Scientist: The target is a co-chaperone DjlA N-terminal domain-containing protein from Myxococcia. The site is a mostly helical stretch near its C-terminus, mixing acidic and hydrophobic residues.

Target sequence: MINIRRATIFRLRDRLKETGARPSIVVASGDSVLARAGILPPEEAAAVQSIEPVLEMMFLMMAADGTLSEEERVVIRGAVRELTEGFVRSATINAMLTGYEEHLARDGQEARLDSIVATLGDDAPGAESAFILAAAVAFADEKIEDAENELLDTFAEKAGISEERANQLLDELEQDWKTES

Starting nanobody, our first baseline: QVQLQESGGGLVQAGGSLRLSCAASGHTILIRGMGWFRQAPGKEREFVGAIVRYDGRTSYADSVKDRFTISRDNAKNTVYLEMNNLKPEDTAVYYCAAMNILFEDWDSEDLYNYWGQGTQVTVSS

Backbone model:
């Protein structure tokens, strides 16, 4: 069972709150993953904006065959609830995940990864949050697969996370893993 | 796909020294530790030592602790095994191995996700 450590979640939440100014990237038309969610209350809309690229990155790490099991959806919903202090409803999360499945099937993994990086722009705290959450998914398994290794490495390169910085983040994650075991 | 390539094996006289290299290639971002195992003819493969890739902490089997040294060159994604005061019982195929997660049980083969093909070290009397 995938289990993301509480200390890791709290650290990610702090990083997301460090968000600086970044370019607004508008997904025009009905292509938005939020199309099925309806109108969002203002606080939920703000939380979604901060978490969206991080959530898609987590989705890519978990969706081995392009879809998610119900167990995987439960893990993602739990992580998002903690990261957004409950401001994002389960219905909204489910709509986003369904949209990510459709976009992945249509565009392929590389295109979705490029979209995530474009959405993050110069948001270093956001990029690091996406990296850490994706790595936490990989660490929850007993053995990390080559596909997960490749995806995370490619993301770090595209998002401008240096190897030195990536290693620092992974060391923190490993400490969280050991402390709660 | 991560690949490990050993080099530097060969024939050496007892009391001599040899340096093995292991280069990692591919997507190595999740490779947290690298180590060495060896298998003598007719024996089970045994742990030699390991190093944490980014900070250089090491662990060694008791049988080699004072004679072998592991070091790293992260710019080349390479680890080294410096073997000094070699003995005939050090004769074995030496394997490089890499792991994604660091646990305190570095001598467990089950923690190592990737393995090289091995390089022969022969120590003559």
């Amino acid at each position: 069972m995938i289990n993301i450590r509480r200390a890791t979640i709290f650290r990610l939440r702090d990083r997301l709150k460090e968000t600086g100014a970044r370019p607004s990237i508008v997904v025009a038309s009905g292509d938005s993953v939020l199309a099925r969610a309806g109108i969002l209350p203002p606080e939920e809309a703000a939380a979604v904006q901060s978490i969206e690229p991080v959530l898609e990155m987590m989705f890519l790490m978990m969706a081995a065959d392009g879809t998610l099991s119900e167990e995987e959806r439960v893990v993602i919903r739990g992580a998002v609830r903690e990261l957004t202090e409950g401001f994002v409803r389960s219905a909204t999360i489910n709509a986003m995940l369904t949209g990510y499945e459709e976009h992945l099937a249509r565009d392929g993994q590389e295109a979705r990864l490029d979209s995530i990086v474009a959405t993050l722009g110069d948001d270093a705290p956001g990029a690091e949050s996406a990296f850490i959450l994706a790595a936490a998914v990989a660490f929850a398994d007993e053995k990390i697969e080559d596909a997960e290794n490749e995806l995370l490495d490619t993301f770090a390169e595209k998002a401008g996370i240096s190897e030195e910085r990536a290693n620092q983040l992974l060391d923190e994650l490993e400490q969280d893993w050991k402390t709660e075991s | 796909q991560v690949q490990l390539q050993e080099s530097g094996g060969g024939l050496v006289q007892a009391g001599g020294s040899l340096r093995l290299s292991c280069a990692a290639s591919g997507h190595t971002i999740l490779i947290r530790g690298m180590g060495w195992f060896r298998q003598a003819p007719g024996k089970e493969r045994e742990f030699v030592g390991a190093i944490v890739r980014y900070d250089g902490r090491t662990s060694y089997a008791d049988s080699v602790k004072d004679r072998f040294t592991i070091s790293r060159d992260n710019a080349k994604n390479t680890v080294y095994l410096e073997m000094n005061n070699l003995k005939p019982e050090d004769t074995a195929v030496y394997y490089c191995a890499a792991m994604n997660i660091l646990f305190e049980d570095w001598d467990s083969e089950d923690l190592y996700n990737y393995w090289g093909q091995g390089t022969q070290v022969t120590v003559s009397s």

Colleague: All structures and binding outcomes here are computed predictions, with no assay behind them. Numbering is sequential along each chain, not an antibody scheme; residues we name above 125 are the target's, and the rest are the binder's.

Scientist: In CDR1, Ile29 touches target Phe131, Leu152, Asp153 and Ala166, while Arg32 salt-bridges Glu174. After I29S and R32Y, does binding go down?

Colleague: Yes, predicted binding falls sharply, and the mutant has no reliable pose. Losing both hydrophobic packing and a charge pair may be why.

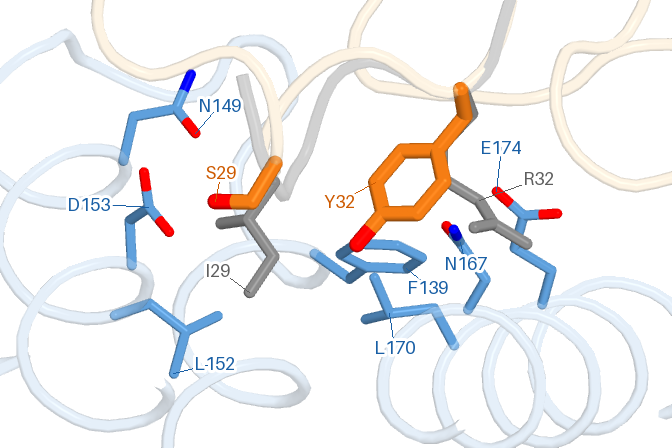
I29S and R32Y overlaid on the baseline pose near Leu152 and Glu174, with old side chains gray, new ones orange and target residues blue. Only one of the repeated predictions is pictured each time, with dashes for its possible hydrogen bonds; the text follows the consensus of the predictions, so the two can differ.

Scientist: What happens if we go with I29K at that same spot, plus Y54S in CDR2, where Tyr54 rests against Asp171?

Colleague: Predicted binding improves, making this the baseline. Lys29 lies along Asp153, Ala156 and Glu163, while Ser54 only grazes Asp171. Lysine plausibly suits these acidic neighbours, though either replacement could contribute.

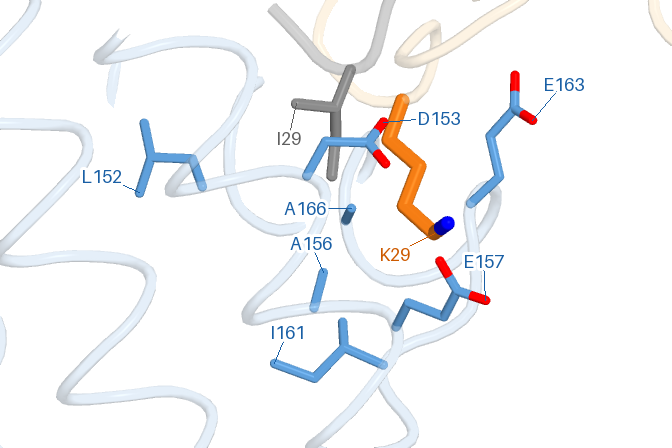
I29K beside target Asp153, Ala156 and Glu163.

Scientist: Leu30 contacts Phe131, Leu152 and Leu170, and Tyr112 in CDR3 brushes Lys143. If we make L30I and Y112H, do we lose affinity?

Colleague: No, predicted affinity is about level, and the baseline stays. Ile30 keeps those hydrophobic partners, suggesting either aliphatic shape fits. His112 makes no lasting contact.

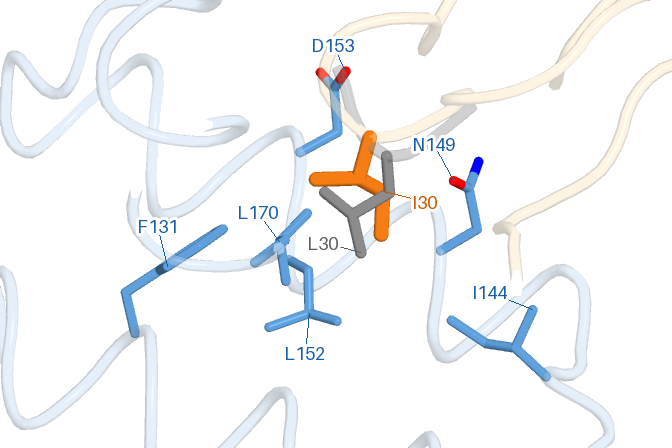
L30I among target Phe131, Leu152 and Leu170.

Scientist: Ser54 grazes Asp171, and Leu102 in CDR3 meets Glu174 through packing and a backbone hydrogen bond. After S54V and L102Y, does binding drop?

Colleague: Yes, it is predicted to drop. Val54 contacts Asp171 and Tyr102 reaches Phe139, but position 102 lets go of Glu174, perhaps outweighing those gains.

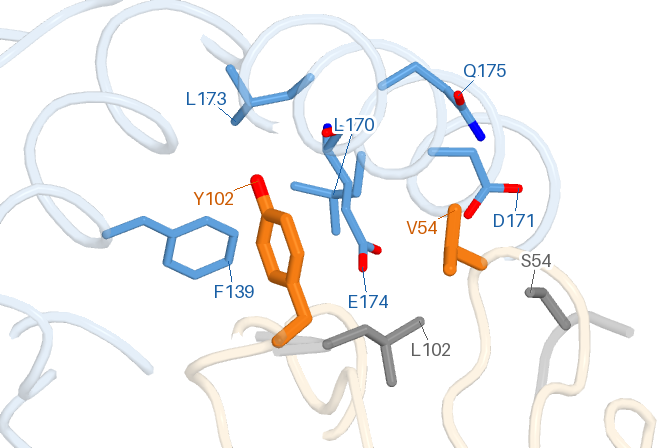
S54V and L102Y near target Phe139, Asp171 and Glu174.

Scientist: What if we go with L102F instead, plus N113S? Asn113 touches Lys143 and hydrogen-bonds to Ile144's backbone.

Colleague: Modelled binding improves, and this mutant becomes the baseline. Ser113 hardly reaches Lys143, but Phe102 nestles against Phe139, Leu173, Glu174 and Trp177. A nonpolar ring probably suits that largely hydrophobic patch, though its effect isn't isolated.

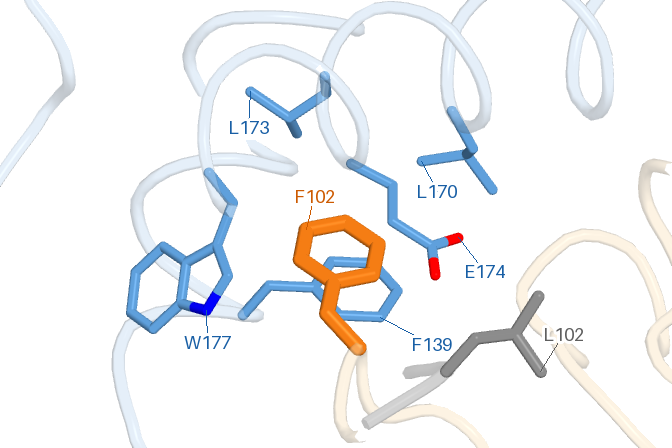
L102F beside target Phe139, Leu173 and Trp177.

Scientist: Ile31 skims Asn167, and Arg32 now salt-bridges Asp171 and Glu174. If we make I31L and R32L, do we lose affinity?

Colleague: Yes, expected affinity falls steeply, with no dependable pose. Leucine cannot supply those salt bridges, a likely cause.

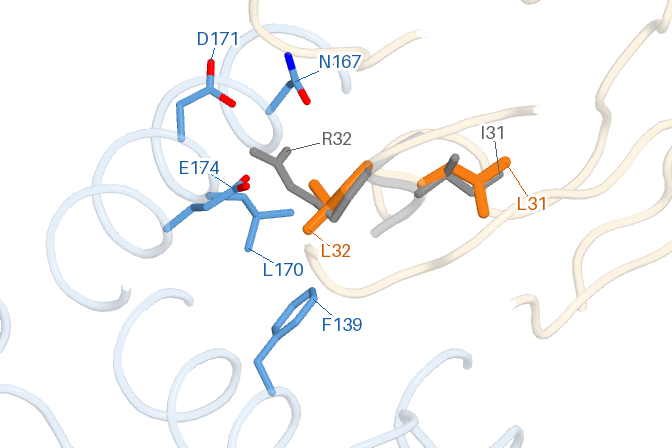
I31L and R32L overlaid on the baseline pose near target Asn167, Asp171 and Glu174.

Scientist: Lys29 now salt-bridges Asp153, and Phe102 occupies its hydrophobic patch. After K29T and F102L, does binding go down?

Colleague: Yes, far down in the prediction. Thr29 touches Phe131 and hydrogen-bonds to Asp153, while Leu102 has no stable partner. Both the charge and the ring may be missed.

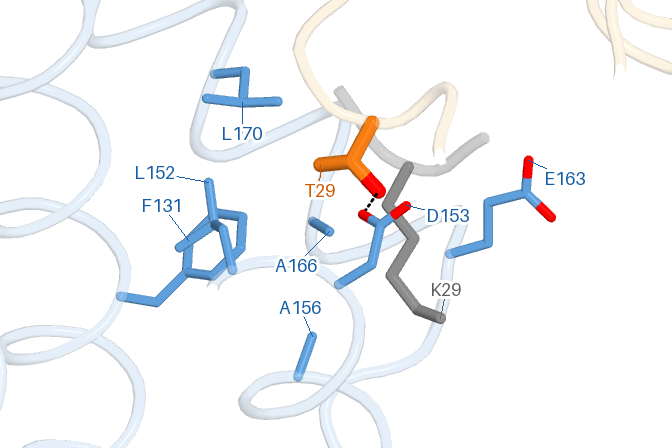
K29T near target Phe131 and Asp153.

Scientist: What happens with K29S and R32Y, where both old residues pair with target acids?

Colleague: Computed binding gets much weaker, and the binder's placement is uncertain. Removing two positive charges probably costs attraction to this acidic surface.

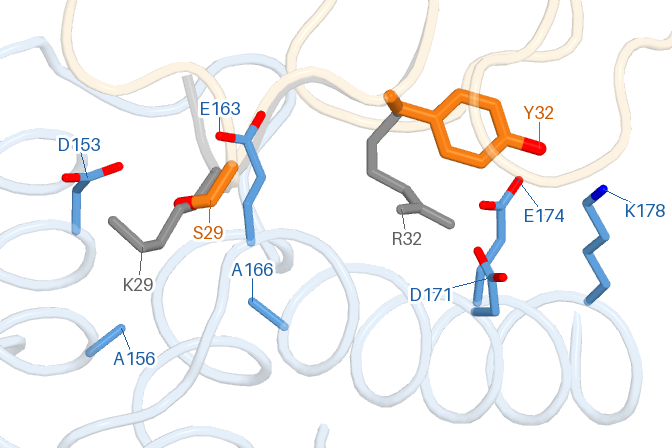
K29S and R32Y overlaid on the baseline pose near target Asp153, Asp171 and Glu174.

Scientist: In CDR3, Asn100 rests on Ile144 and Tyr112 brushes Lys143. If we make N100H and Y112D, do we lose affinity?

Colleague: Yes, the predicted loss is large. No trustworthy pose emerges, so contacts cannot explain it.

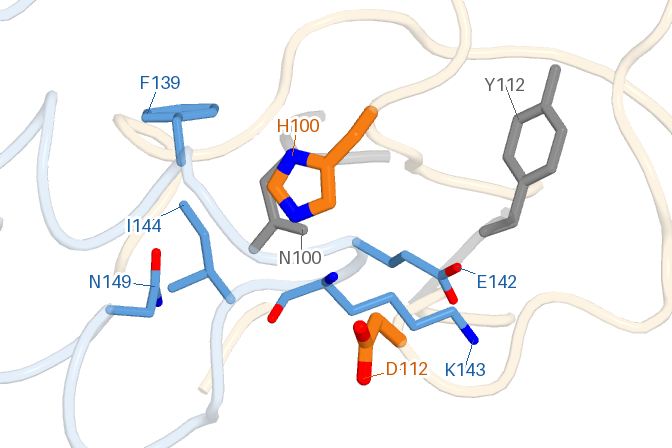
N100H and Y112D overlaid on the baseline pose near target Lys143 and Ile144.

Scientist: Lys29 pairs with Asp153, and Phe102 reaches Phe139 and Trp177. After K29S and F102T, does binding fall?

Colleague: Yes, modelled binding falls greatly. Ser29 hydrogen-bonds to Asp153, and Thr102 just skims Glu174. Both seem too short to reproduce the old packing.

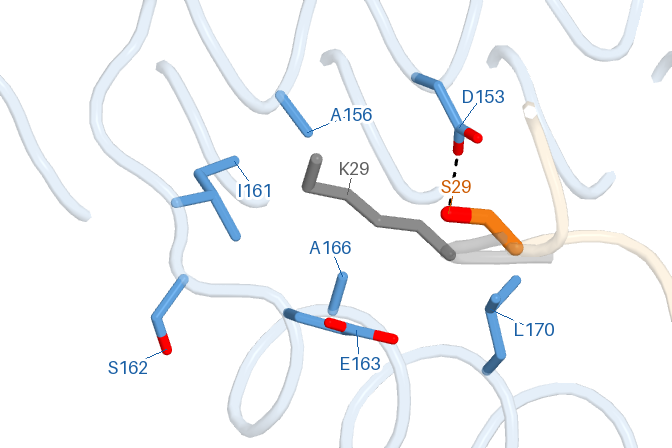
K29S near target Asp153, Ala156 and Glu163.

Scientist: Arg57 in CDR2 sits near Lys178, a like charge. What happens if we go with R57Y, plus F102E in the hydrophobic patch?

Colleague: Predicted binding gets far weaker, without a settled pose. Putting glutamate among nonpolar residues and beside Glu174 probably outweighs any relief of repulsion at Lys178.

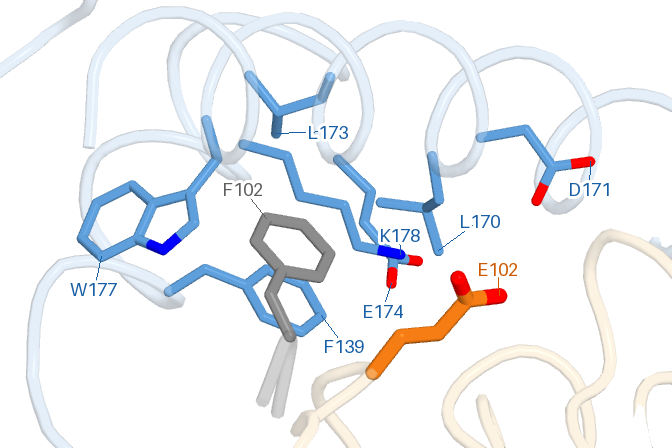
F102E overlaid on the baseline pose near target Phe139, Glu174 and Trp177.

Scientist: If we instead pair R57Y with N100G, removing the side chain that rests on Ile144, do we lose affinity?

Colleague: Yes, computed affinity falls. Tyr57 finds no consistent partner, and Gly100 only grazes Phe139 and Ile144. Lost packing or a looser loop could be responsible.

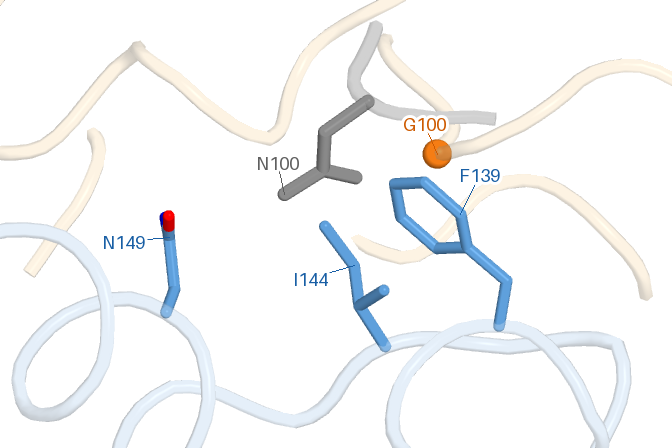
N100G near target Phe139, Ile144 and Asn149.

Scientist: Leu30 now contacts Phe139, Ile144 and Leu152, while Arg32 holds Asp171 and Glu174. After L30F and R32Y, does binding go down?

Colleague: Yes, predicted binding plunges, leaving no clear pose. Arginine's absence could account for that, so phenylalanine's own effect is unknown.

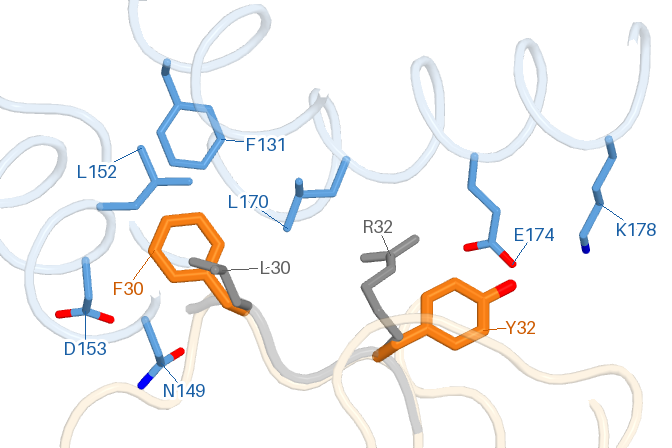
L30F and R32Y overlaid on the baseline pose near target Leu152, Leu170 and Glu174.

Scientist: Arg32 and Phe102 both contact Phe139 and Glu174. What happens with R32Y and F102T?

Colleague: Binding is expected to weaken greatly, and the mutant cannot be placed reliably. It probably loses two neighbouring anchors at once.

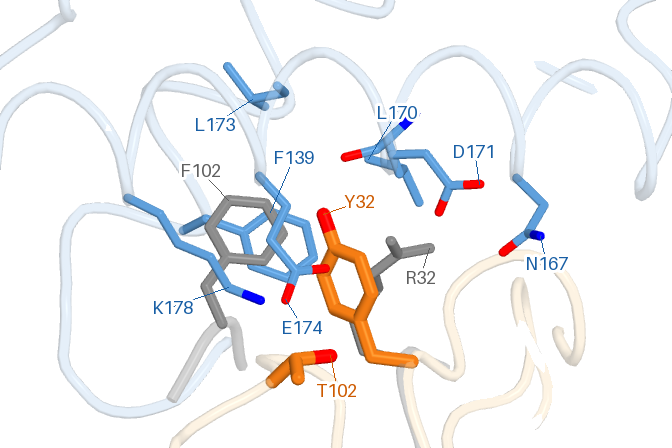
R32Y and F102T overlaid on the baseline pose near target Phe139 and Glu174.

Scientist: Lys29 salt-bridges Asp153, and Arg53 in CDR2 salt-bridges Glu163. If we make K29R and R53N, do we lose affinity?

Colleague: No, predicted affinity is roughly kept, and the baseline stands. Arg29 preserves the Asp153 bridge and hydrogen-bonds to Ile161's backbone, while Asn53 merely brushes Asn167 and Asp171. Either the Glu163 bridge matters little or Arg29 may compensate.

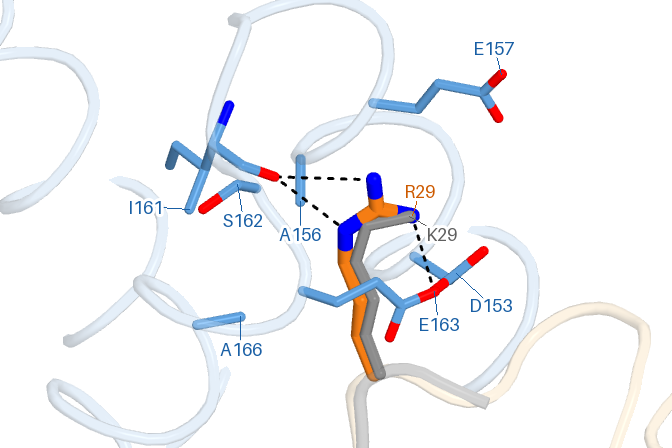
K29R beside target Asp153, Glu157 and Ile161.

Scientist: In CDR3, Ile101 touches Lys143, and Phe103 now has no persistent target contact. After I101V and F103G, does binding go down?

Colleague: No, predicted binding goes up instead, giving a new baseline. Val101 still touches Lys143, and Gly103's backbone hydrogen-bonds to Glu174. Glycine may let the loop settle closer, though valine could also help.

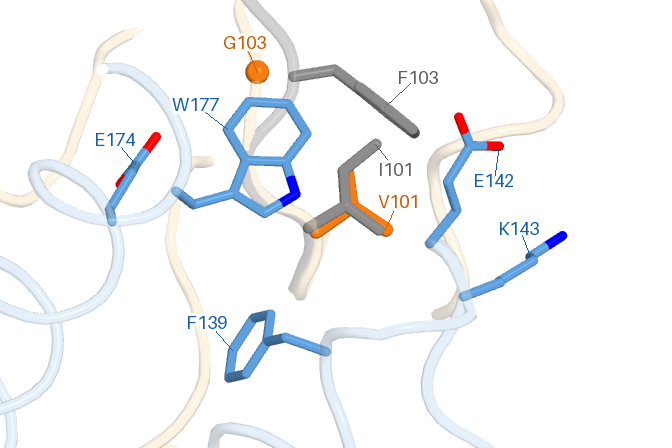
I101V and F103G near target Lys143, Glu174 and Trp177.

Scientist: Leu30 lies against Phe131, Phe139 and Leu152, and Arg32 retains its salt bridges. What happens with L30K and R32T?

Colleague: Modelled binding gets much weaker, with no convincing pose. The likely trouble is adding charge among hydrophobic residues while removing it beside acids.

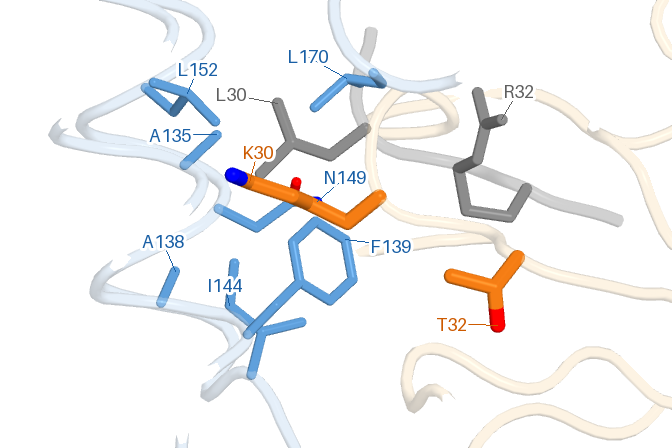
L30K and R32T overlaid on the baseline pose near target Phe139, Leu152 and Leu170.

Scientist: His27 in CDR1 contacts Asn149, Glu150 and Asp153, and Asn100 rests on Ile144. If we make H27N and N100W, do we lose affinity?

Colleague: Yes, predicted affinity falls sharply. Yet Asn27 keeps those contacts, and Trp100 keeps Ile144 while adding a hydrogen bond to Asn149. The contacts don't explain this loss.

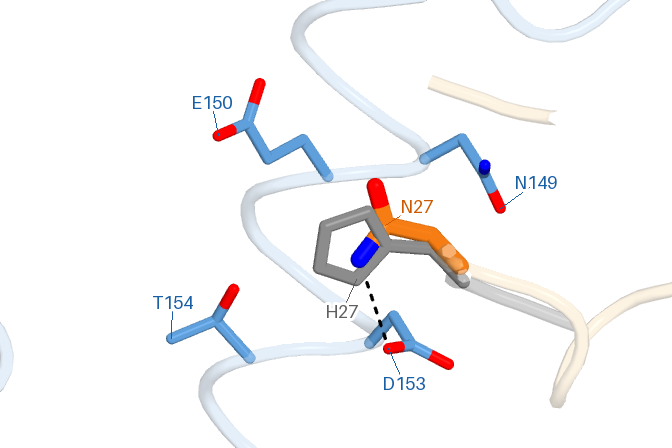
H27N beside target Asn149, Glu150 and Asp153.

Scientist: Which design comes out best overall?

Colleague: The one carrying I29K, Y54S, I101V, L102F, F103G and N113S. It is predicted to bind far better than the start, with a confidently modelled interface.

Its sequence: QVQLQESGGGLVQAGGSLRLSCAASGHTKLIRGMGWFRQAPGKEREFVGAIVRSDGRTSYADSVKDRFTISRDNAKNTVYLEMNNLKPEDTAVYYCAAMNVFGEDWDSEDLYSYWGQGTQVTVSS

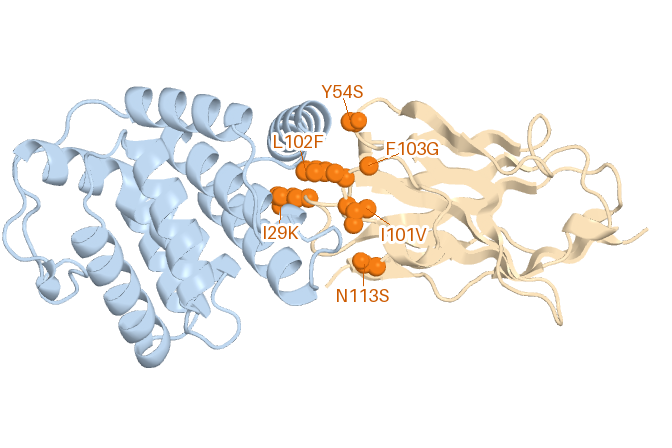
The final complex, with the target pale blue, the binder pale orange and side chains that differ from the start as orange spheres.

Scientist: So what does this target want from a binder?

Colleague: The predictions favor positive side chains facing its acids and nonpolar ones on its hydrophobic patches, chiefly from CDR1 and CDR3. In CDR1, that means lysine or arginine at 29 for Asp153, leucine or isoleucine at 30 for Phe131 and Leu152, and arginine at 32 for Asp171 and Glu174. In CDR3, they favor Asn100 against Ile144, Phe102 against Phe139, Leu173 and Trp177, and the smaller Val101 and Gly103 flanking that ring.

They argue against charge at 30 or 102, short polar residues at 29, and replacing Arg32, Asn100 or Phe102. Because the replacements all come in pairs, each preference is an inference, best supported at 32 and 102, where different pairings point the same way.